# Side-chain swaps in a minibinder for an ACT domain-containing protein

The target is an ACT domain-containing protein from the Terrabacteria group.

Target sequence: MNDDYYVIHKKVLPDYFEKVIQIKEIINKGTNISDACKEVGLSRSTFYKYKDYVNRPSMKVGKHIILSLKLVDEPGALSNILNEVASRNANVLAINQEVPIHNIAFVTLTIAVMDMDISIQSFINELRRGKNVIDVMLIAVE

Starting binder sequence: MVKFKIDDVEIEITKYKKGNYYVYNIILSNGKKSLKITLTSLDKYRKMSDEELLELIRSLVKLLQ

This is the structural model for those sequences.
């Protein structure tokens, strides 16, 4: 994980951080900075203060995601989840399964997001529904 | 160390003991993509059978397609 960044749910962020992200998106569509700031309702000085530090965790910002899966440690559990991941054309780069503790296995998946067909949240939700899957968490965007 | 191919996918498996458990390092490559898997099992009484390992490898080959 990049040691300079945290991931924080937007519900607890000051509203001006979301405005910074909105302005960045409007600029990416071709609007100049001054007009984008006026449209969203944020000063240019505040935008410049934060623009390089506040990002949406998206495929355009990061190339990889790291997921942590909590599985019931039963024969076939890992293979079943891998088959599910494969059916969704996710580009898996690395898989790491830790020593199971009390019939719980933790699996880390590193996935390249550039070619994903669906949103990261939808992908995570679908994995959570899998047999023997206790939980799936997004732990890093790189 | 065991090396073999399934279709156009090269597979390399290394197994070793670390304390009371076995660690499997599996590397698959089809020339354009590669996948690295590290699996840690409980000690000697939870060894993966050849059949289980082969089934896992077939699933991993699907991931490279």
């Amino acid at each position: 994980m990049n040691d300079d960044y945290y991931v924080i749910h937007k519900k607890v962020l000051p509203d001006y951080f979301e405005k910074v992200i909105q302005i960045k998106e409007i600029i990416n569509k071709g609007t100049n900075i001054s007009d984008a700031c006026k449209e969203v309702g944020l000063s240019r000085s505040t935008f410049y203060k934060y623009k390089d530090y506040v990002n949406r965790p998206s495929m355009k910002v990061g190339k990889h995601i790291i997921l942590s899966l909590k599985l019931v440690d039963e024969p076939g559990a890992l293979s079943n989840i891998l088959n599910e991941v494969a059916s969704r054309n996710a580009n898996v780069l690395a898989i790491n399964q830790e020593v199971p503790i009390h019939n719980i296995a933790f699996v880390t998946l590193t996935i390249a997001v550039m070619d994903m067909d669906i949103s990261i949240q939808s992908f995570i939700n679908e994995l959570r529904r899998g047999k023997n899957v206790i939980d799936v968490m997004l732990i890093a965007v790189e | 160390m065991v090396k073999f191919k399934i279709d156009d996918v090269e597979i390399e498996i290394t197994k070793y003991k670390k304390g009371n458990y076995y660690v499997y390092n599996i590397i698959l490559s089809n020339g354009k993509k590669s996948l690295k898997i590290t699996l840690t099992s409980l000690d000697k009484y939870r060894k993966m059978s050849d059949e289980e390992l082969l089934e896992l490898i077939r699933s991993l080959v699907k991931l490279l397609q």

All structures and binding effects here are computed predictions, not experimental findings.

1. Binder T38 makes backbone hydrogen bonds with target I95 and Q97, while helix residue L63 rests against target L82, V85 and A86. Should T38V with L63A bind worse than the starting design? Yes, it is predicted to, so the start remains the running best. No reliable bound structure emerges. Valine keeps the backbone groups, so the likelier cause is alanine leaving a hydrophobic patch uncovered.

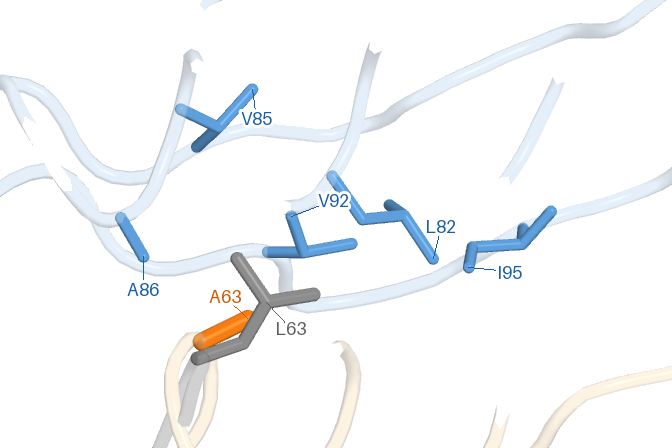
L63A near target L82, V85 and A86, with the old side chain gray, the new one orange and target residues blue. In every panel, a dashed line is a polar contact in that particular model; the text counts only contacts that most of the models share.

2. Binder loop residue K33 grazes target N91, and L60 and L63 both contact target L82. Do K33F, L60R and L63H hold the target more firmly? No, less firmly in the prediction, and they are dropped. The model cannot place this mutant with confidence. Two polar side chains facing a hydrophobic surface could explain that.

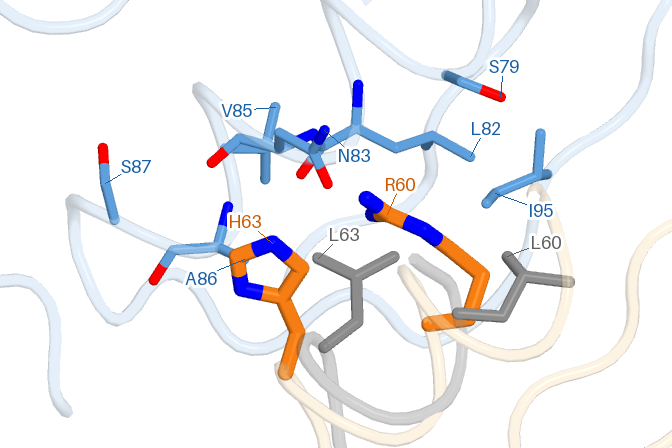
L63H and L60R overlaid on the earlier pose, near target L82, V85 and A86.

3. Binder strand residue I37 lies against target I95, and helix residue L56 against target L78. What is expected of I37M with L56R? Probably unchanged binding, so the running best stands. M37 still meets I95, R56 hydrogen-bonds to target Q97, and T38 reaches target N96. These gains may be offset by lost contacts with target A94, N83 and L82.

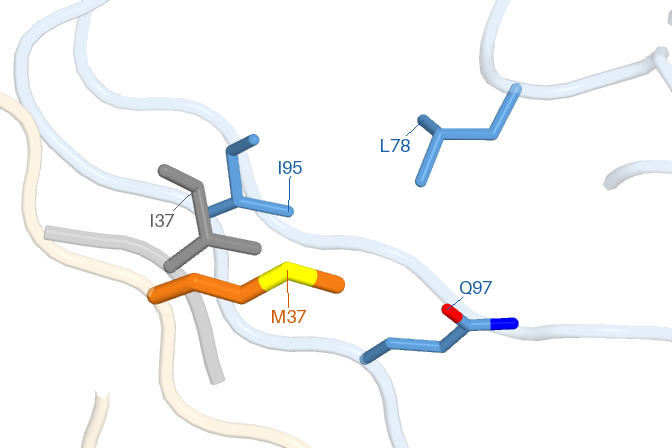
I37M near target L78, I95 and Q97.

4. Binder strand residue L39 touches target L78 and Q97, and L63 covers the patch around target V85. Does L39E with L63F favor binding or disfavor it? The prediction disfavors it, and neither swap is kept. No dependable binding mode appears. Burying a charge beside L78 could be costly, as could crowding the patch with a rigid ring.

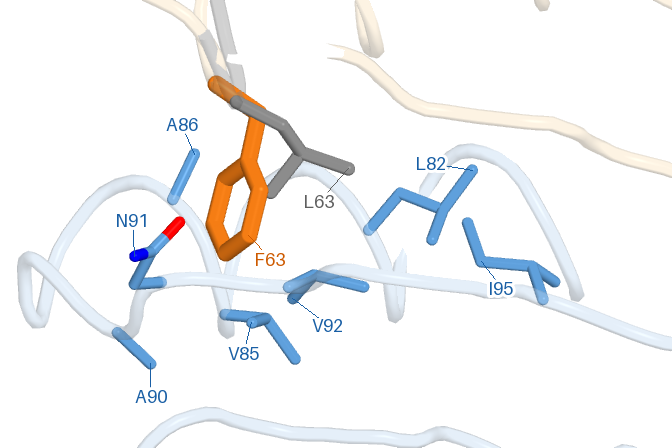
L63F overlaid on the earlier pose, near target L82, V85, A86 and V92.

5. Binder I11, on a separate strand, has no lasting target contact. T40 pairs its backbone with target Q97 and touches V99. After I11V and T40K, does the binder attach better? Yes, according to the model, and this mutant becomes the running best. K40 keeps both contacts, lies along target E98 and forms a salt bridge with it. V11 stays clear of the target, so the charge pair is the more plausible source of the gain.

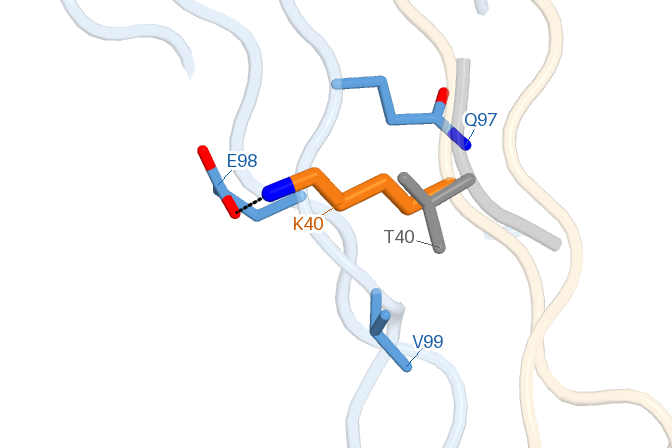
T40K beside target Q97, E98 and V99.

6. Binder loop residue R46 brushes target P75, and L63 now contacts target V92 as well as L82, V85 and A86. What is the impact of R46V with L63Y on binding? Strongly negative, most likely, and both are discarded. The model finds no convincing complex. Since R46 offers so little contact, suspicion falls on fitting a bulky tyrosine into the leucine's place.

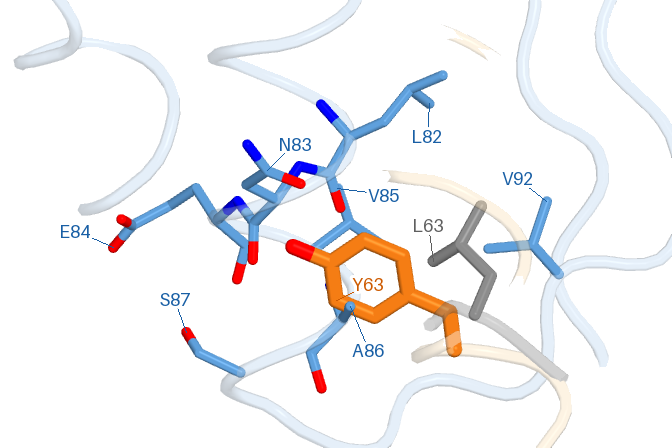
L63Y overlaid on the earlier pose, near target L82, V85, A86 and V92.

7. Binder I37 meets target I95, R46 skims target P75, and L63 spans its hydrophobic patch. Should I37F, R46P and L63M bind worse than the running best? Yes, worse by prediction, so none is retained. F37 adds target L78 and P46 makes no lasting contact, while M63 keeps only L82. Losing V85, A86 and V92 suggests that the patch needs leucine's shape as well as its hydrophobicity.

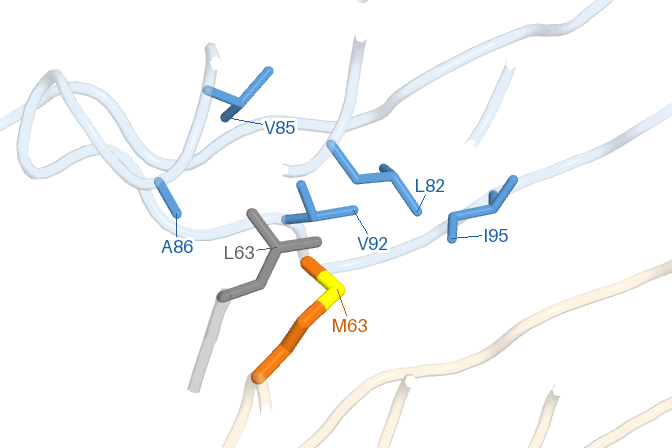
L63M near target L82, V85, A86 and V92.

8. Binder loop residue L42 leans on target V99, helix residue E55 hardly reaches target S79, and L63 sits against the target helix. Do L42F, E55L and L63W give a firmer hold? No, the predicted hold is far weaker, and the running best stays. No trustworthy structure results. Tryptophan may fit the patch poorly, though its effect cannot be separated from the other swaps.

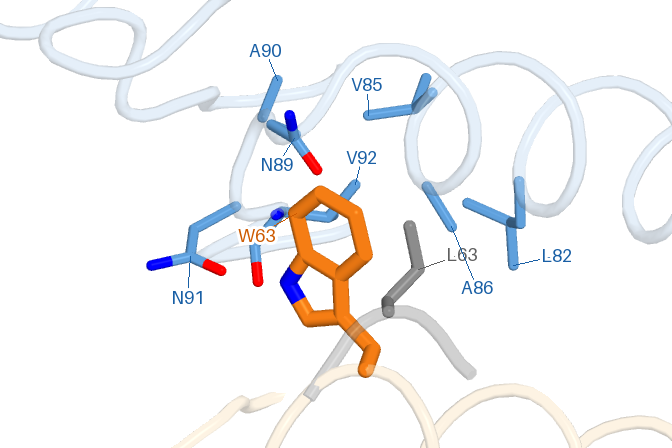
L63W near target L82, V85, A86 and V92.

9. Binder T38 pairs with the target strand at I95 and Q97, and E55 lies just within reach of target S79. What should T38I with E55Q do? Binding is probably unchanged, and the swaps are not adopted. I38 preserves the pairing and touches target N96, while Q55 settles against S79. These added contacts seem to be worth little.

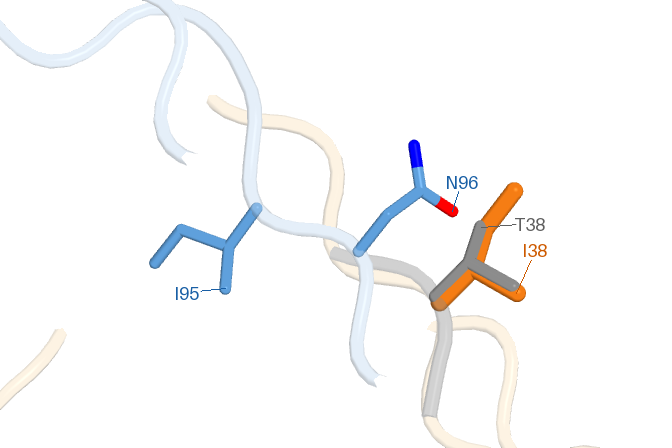
T38I beside target I95 and N96.

10. Binder I37 contacts target I95, while helix residue S59 touches target S79 and hydrogen-bonds to N83. Does I37V with S59D help binding or hinder it? It is predicted to help, giving a new running best. V37 still reaches I95. D59 hydrogen-bonds to S79 instead of N83 and touches target L82, which L63 releases. The two helices may sit together better, but neither swap can be credited alone.

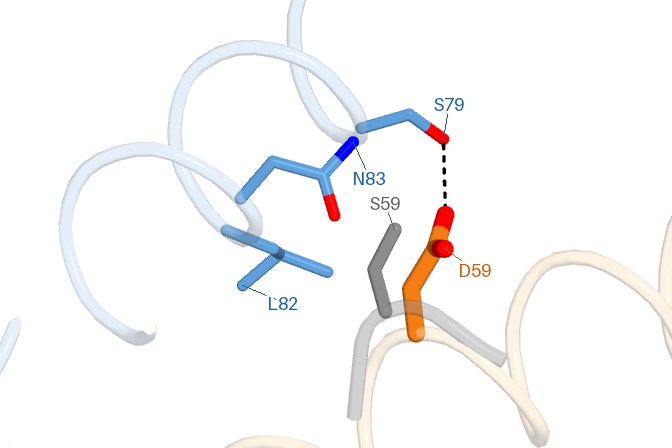
S59D near target S79, L82 and N83.

11. Binder strand residue L35 lies across target V92, L93, A94 and I95, while L56 lightly touches target L78 and L82. Does the binder attach better after L35I and L56W? No, much less well in the model, so both are rejected. I35 loses L93 and A94. W56 meets L78 and L63 regains L82, but D59 loses S79 and L82, and L60 also lets go of L82. Isoleucine's branching may suit the strand poorly, and tryptophan may displace the helix.

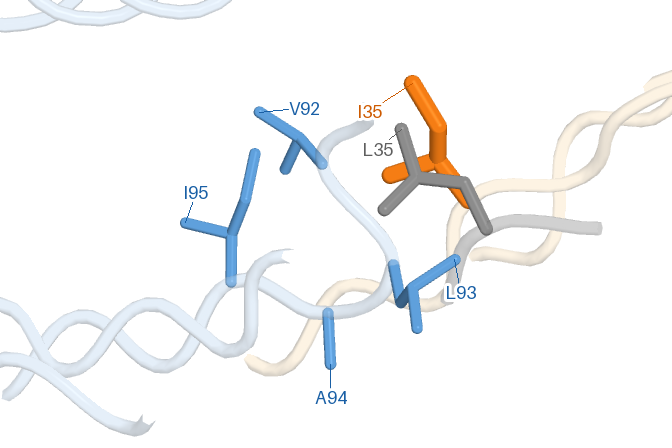
I35 from the L35I swap beside target V92, L93, A94 and I95.

12. Binder T38 bonds through its backbone to target I95 and Q97, and loop residue Y45 has no regular target partner. How would T38S with Y45R affect binding? Negligibly, most likely, leaving the running best in place. S38 maintains the pairing, and R45 forms a salt bridge with target D73. An exposed charge pair may gain little over contact with water.

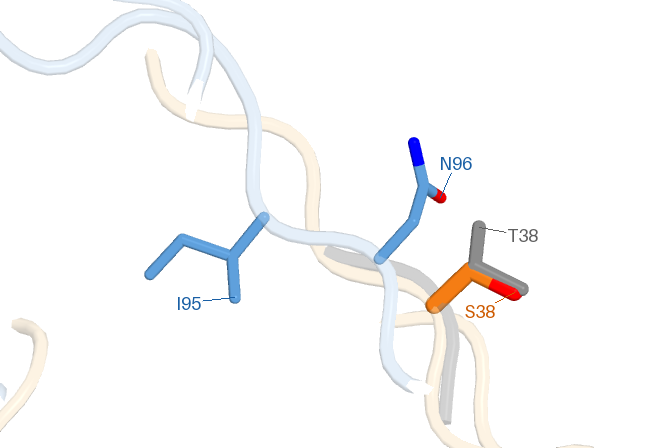
T38S beside target I95 and N96.

13. Binder L35 covers target V92 through I95, and L39 now only grazes target L78 and Q97. Should L35M with L39A bind worse than the running best? Yes, far worse is the prediction, and neither goes forward. The binding mode becomes uncertain. Flexible methionine and small alanine may together leave the paired strands with too little hydrophobic support.

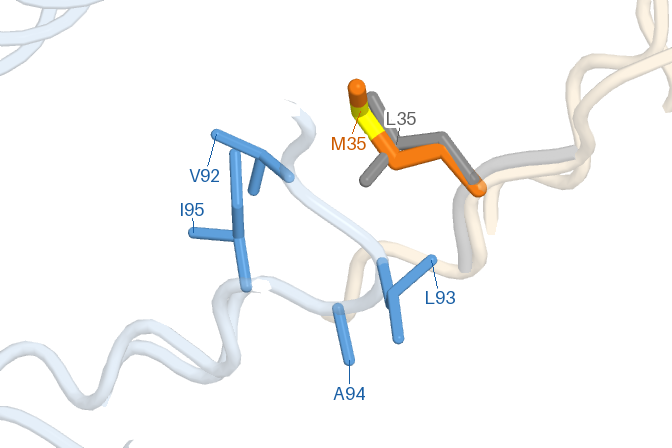
L35M overlaid on the earlier pose, near target V92, L93, A94 and I95.

14. Binder K33 skims target N91, L35 lines the target strand, and L42 touches target V99. Is the target held more firmly with K33I, L35F and L42A? No, far less firmly as modelled, so the mutant is set aside. It has no reliable placement. Three different replacements for L35 have now accompanied large losses, hinting at a close fit for leucine, although none comes alone.

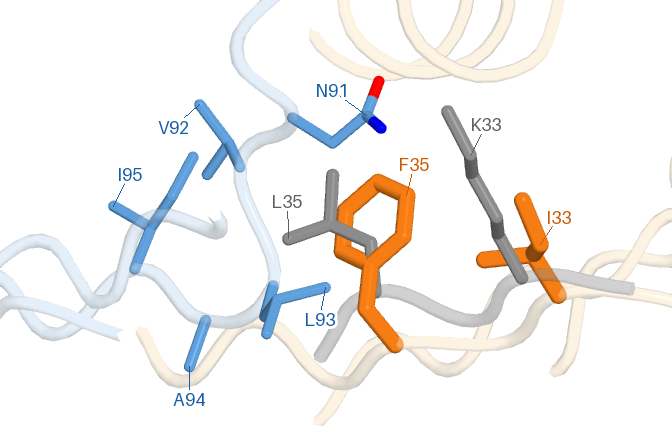
L35F and K33I near target N91, V92, L93, A94 and I95.

15. Binder L42 rests on target V99, and helix residue K62 hydrogen-bonds to target N83. What is expected from L42E with K62Y? Probably diminished binding, so the running best is unchanged. E42 still touches V99, but Y62 gives up the hydrogen bond and merely brushes target A86, and D59 loses target L82. Weaker helix contacts or an acid near target E98 could be responsible.

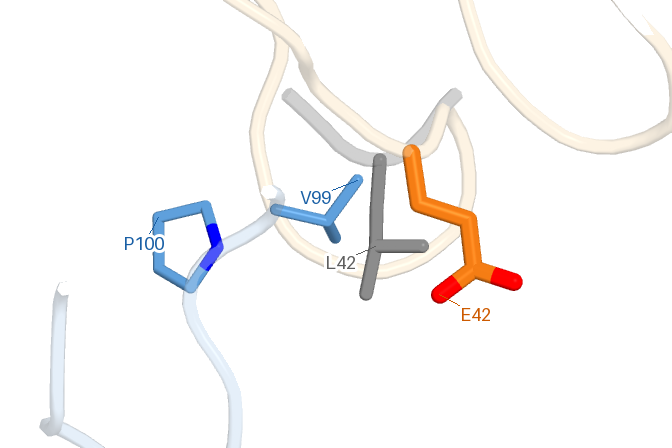
L42E near target V99 and P100.

16. Binder L42 contacts target V99, while Y45 makes no persistent contact. Does L42G with Y45R favor binding? It does in the prediction, and this mutant takes over as the running best. G42 only grazes target V99 and P100, and R45 has no steady partner here. The contacts do not explain the gain, though glycine might let the loop relax.

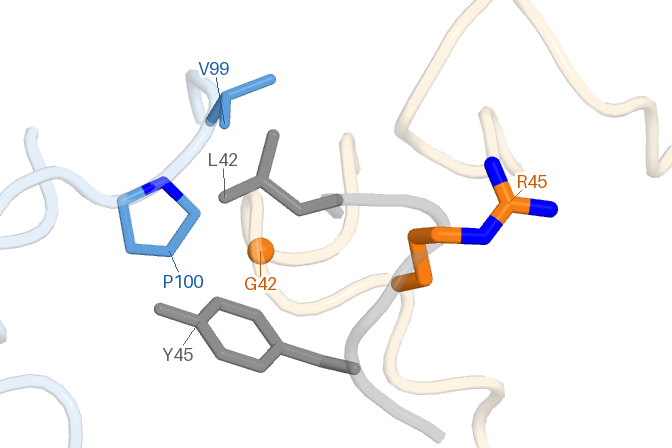
L42G and Y45R, with target V99 and P100.

17. Binder T38 now hydrogen-bonds to target N96 in addition to its backbone pairing. Loop residue D43 and helix residue L54 have no lasting target contacts. Do T38S, D43P and L54E improve attachment? No, it is predicted to be about as before, and they are left out. S38 keeps the pairing but loses N96, P43 brushes target V99, and E54 stays clear. Position 38 again seems to matter mainly through its backbone.

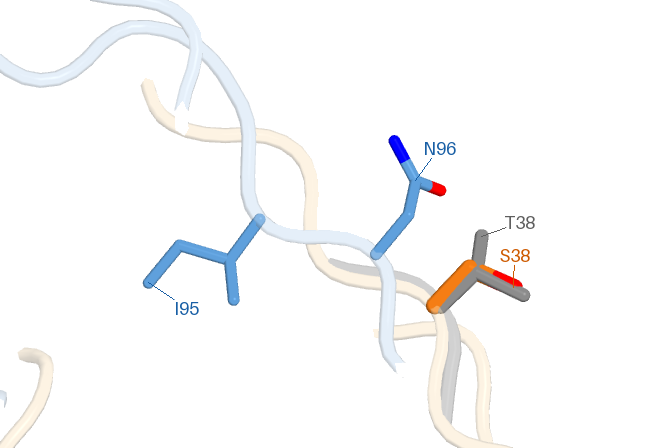
T38S near target I95 and N96.

18. Binder L39 just reaches target L78 and Q97, E55 has no steady contact, and D59 hydrogen-bonds to target S79 and touches L82. What is the impact of L39I, E55R and D59A? Positive for binding, most likely, and all three enter the running best. I39 sits more fully against L78 and Q97, A59 rests on S79, and R55 grazes it. Binder E52 gains target P75, while L60 loses L82. Closer packing may outweigh the lost hydrogen bond.

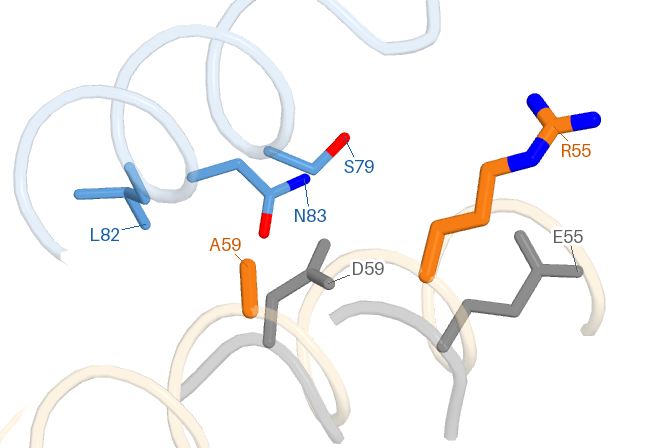
D59A and E55R near target S79, L82 and N83.

19. Binder A59 rests on target S79, and L63 contacts target L82, V85, A86 and V92. Should A59E with L63Y bind worse than the running best? Yes, predicted binding is far worse, and both are dropped. The binder shifts. E59 still touches S79, and Y63 hydrogen-bonds to target N91 and the V92 backbone but leaves V85 and A86. Elsewhere, Y21, I39 and K40 lose packing against target V99, L78 and E98, respectively. The new bonds apparently cannot repay the disruption.

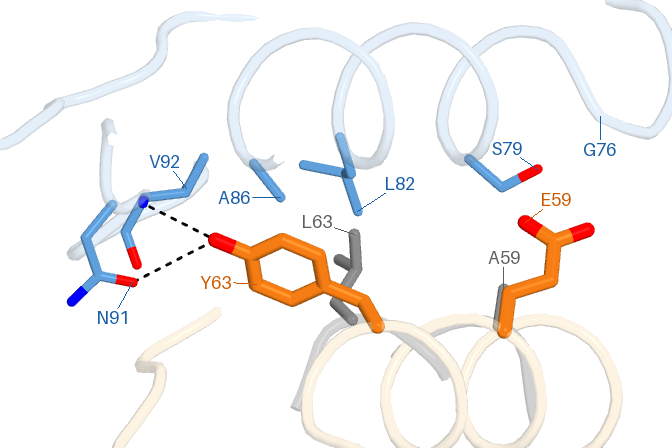
L63Y and A59E near target S79, L82, A86, N91 and V92, with the old binder overlaid on the new pose.

The best design overall is mutant 18, carrying I11V, I37V, L39I, T40K, L42G, Y45R, E55R and S59A relative to the start. It is predicted to bind far better than the start, with a confidently modelled interface.

Final binder sequence: MVKFKIDDVEVEITKYKKGNYYVYNIILSNGKKSLKVTIKSGDKRRKMSDEELLRLIRALVKLLQ

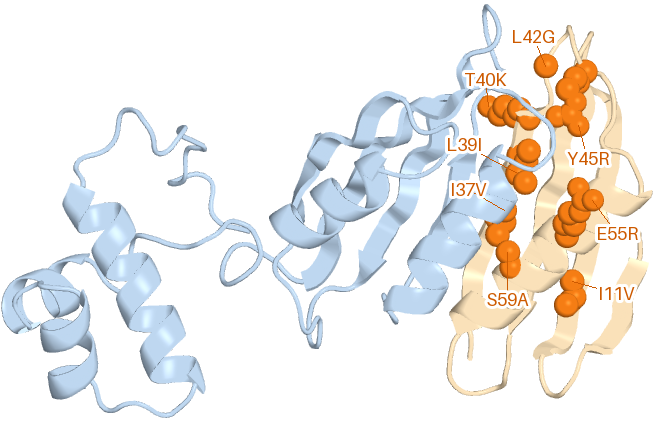
The final complex, with the target pale blue, the binder pale orange and side chains that differ from the start as orange spheres.

The predictions favor a binder strand whose residues 36, 38 and 40 pair through their backbones with target L93, I95 and Q97. Position 38 tolerates threonine, serine or isoleucine. Hydrophobic side chains support the pairing: leucine at 35 against target V92 through I95, valine at 37 against I95, and isoleucine at 39 against L78. Lysine at 40 suits target E98. In the final model, binder Y21 also touches target V99, K44 hydrogen-bonds to N103, and R45 pairs with D73, though that salt bridge comes and goes between designs.

On the binder helix, the predictions favor leucine at 63 against target L82, V85, A86 and V92, leucine at 56 against L78, and a compact residue at 59 facing S79. They argue against replacing L35 or L63, since every such mutant fares worse, though always with other swaps present. Charge or a very small side chain at 39 also looks risky, as does trading hydrophobic fit for extra hydrogen bonds.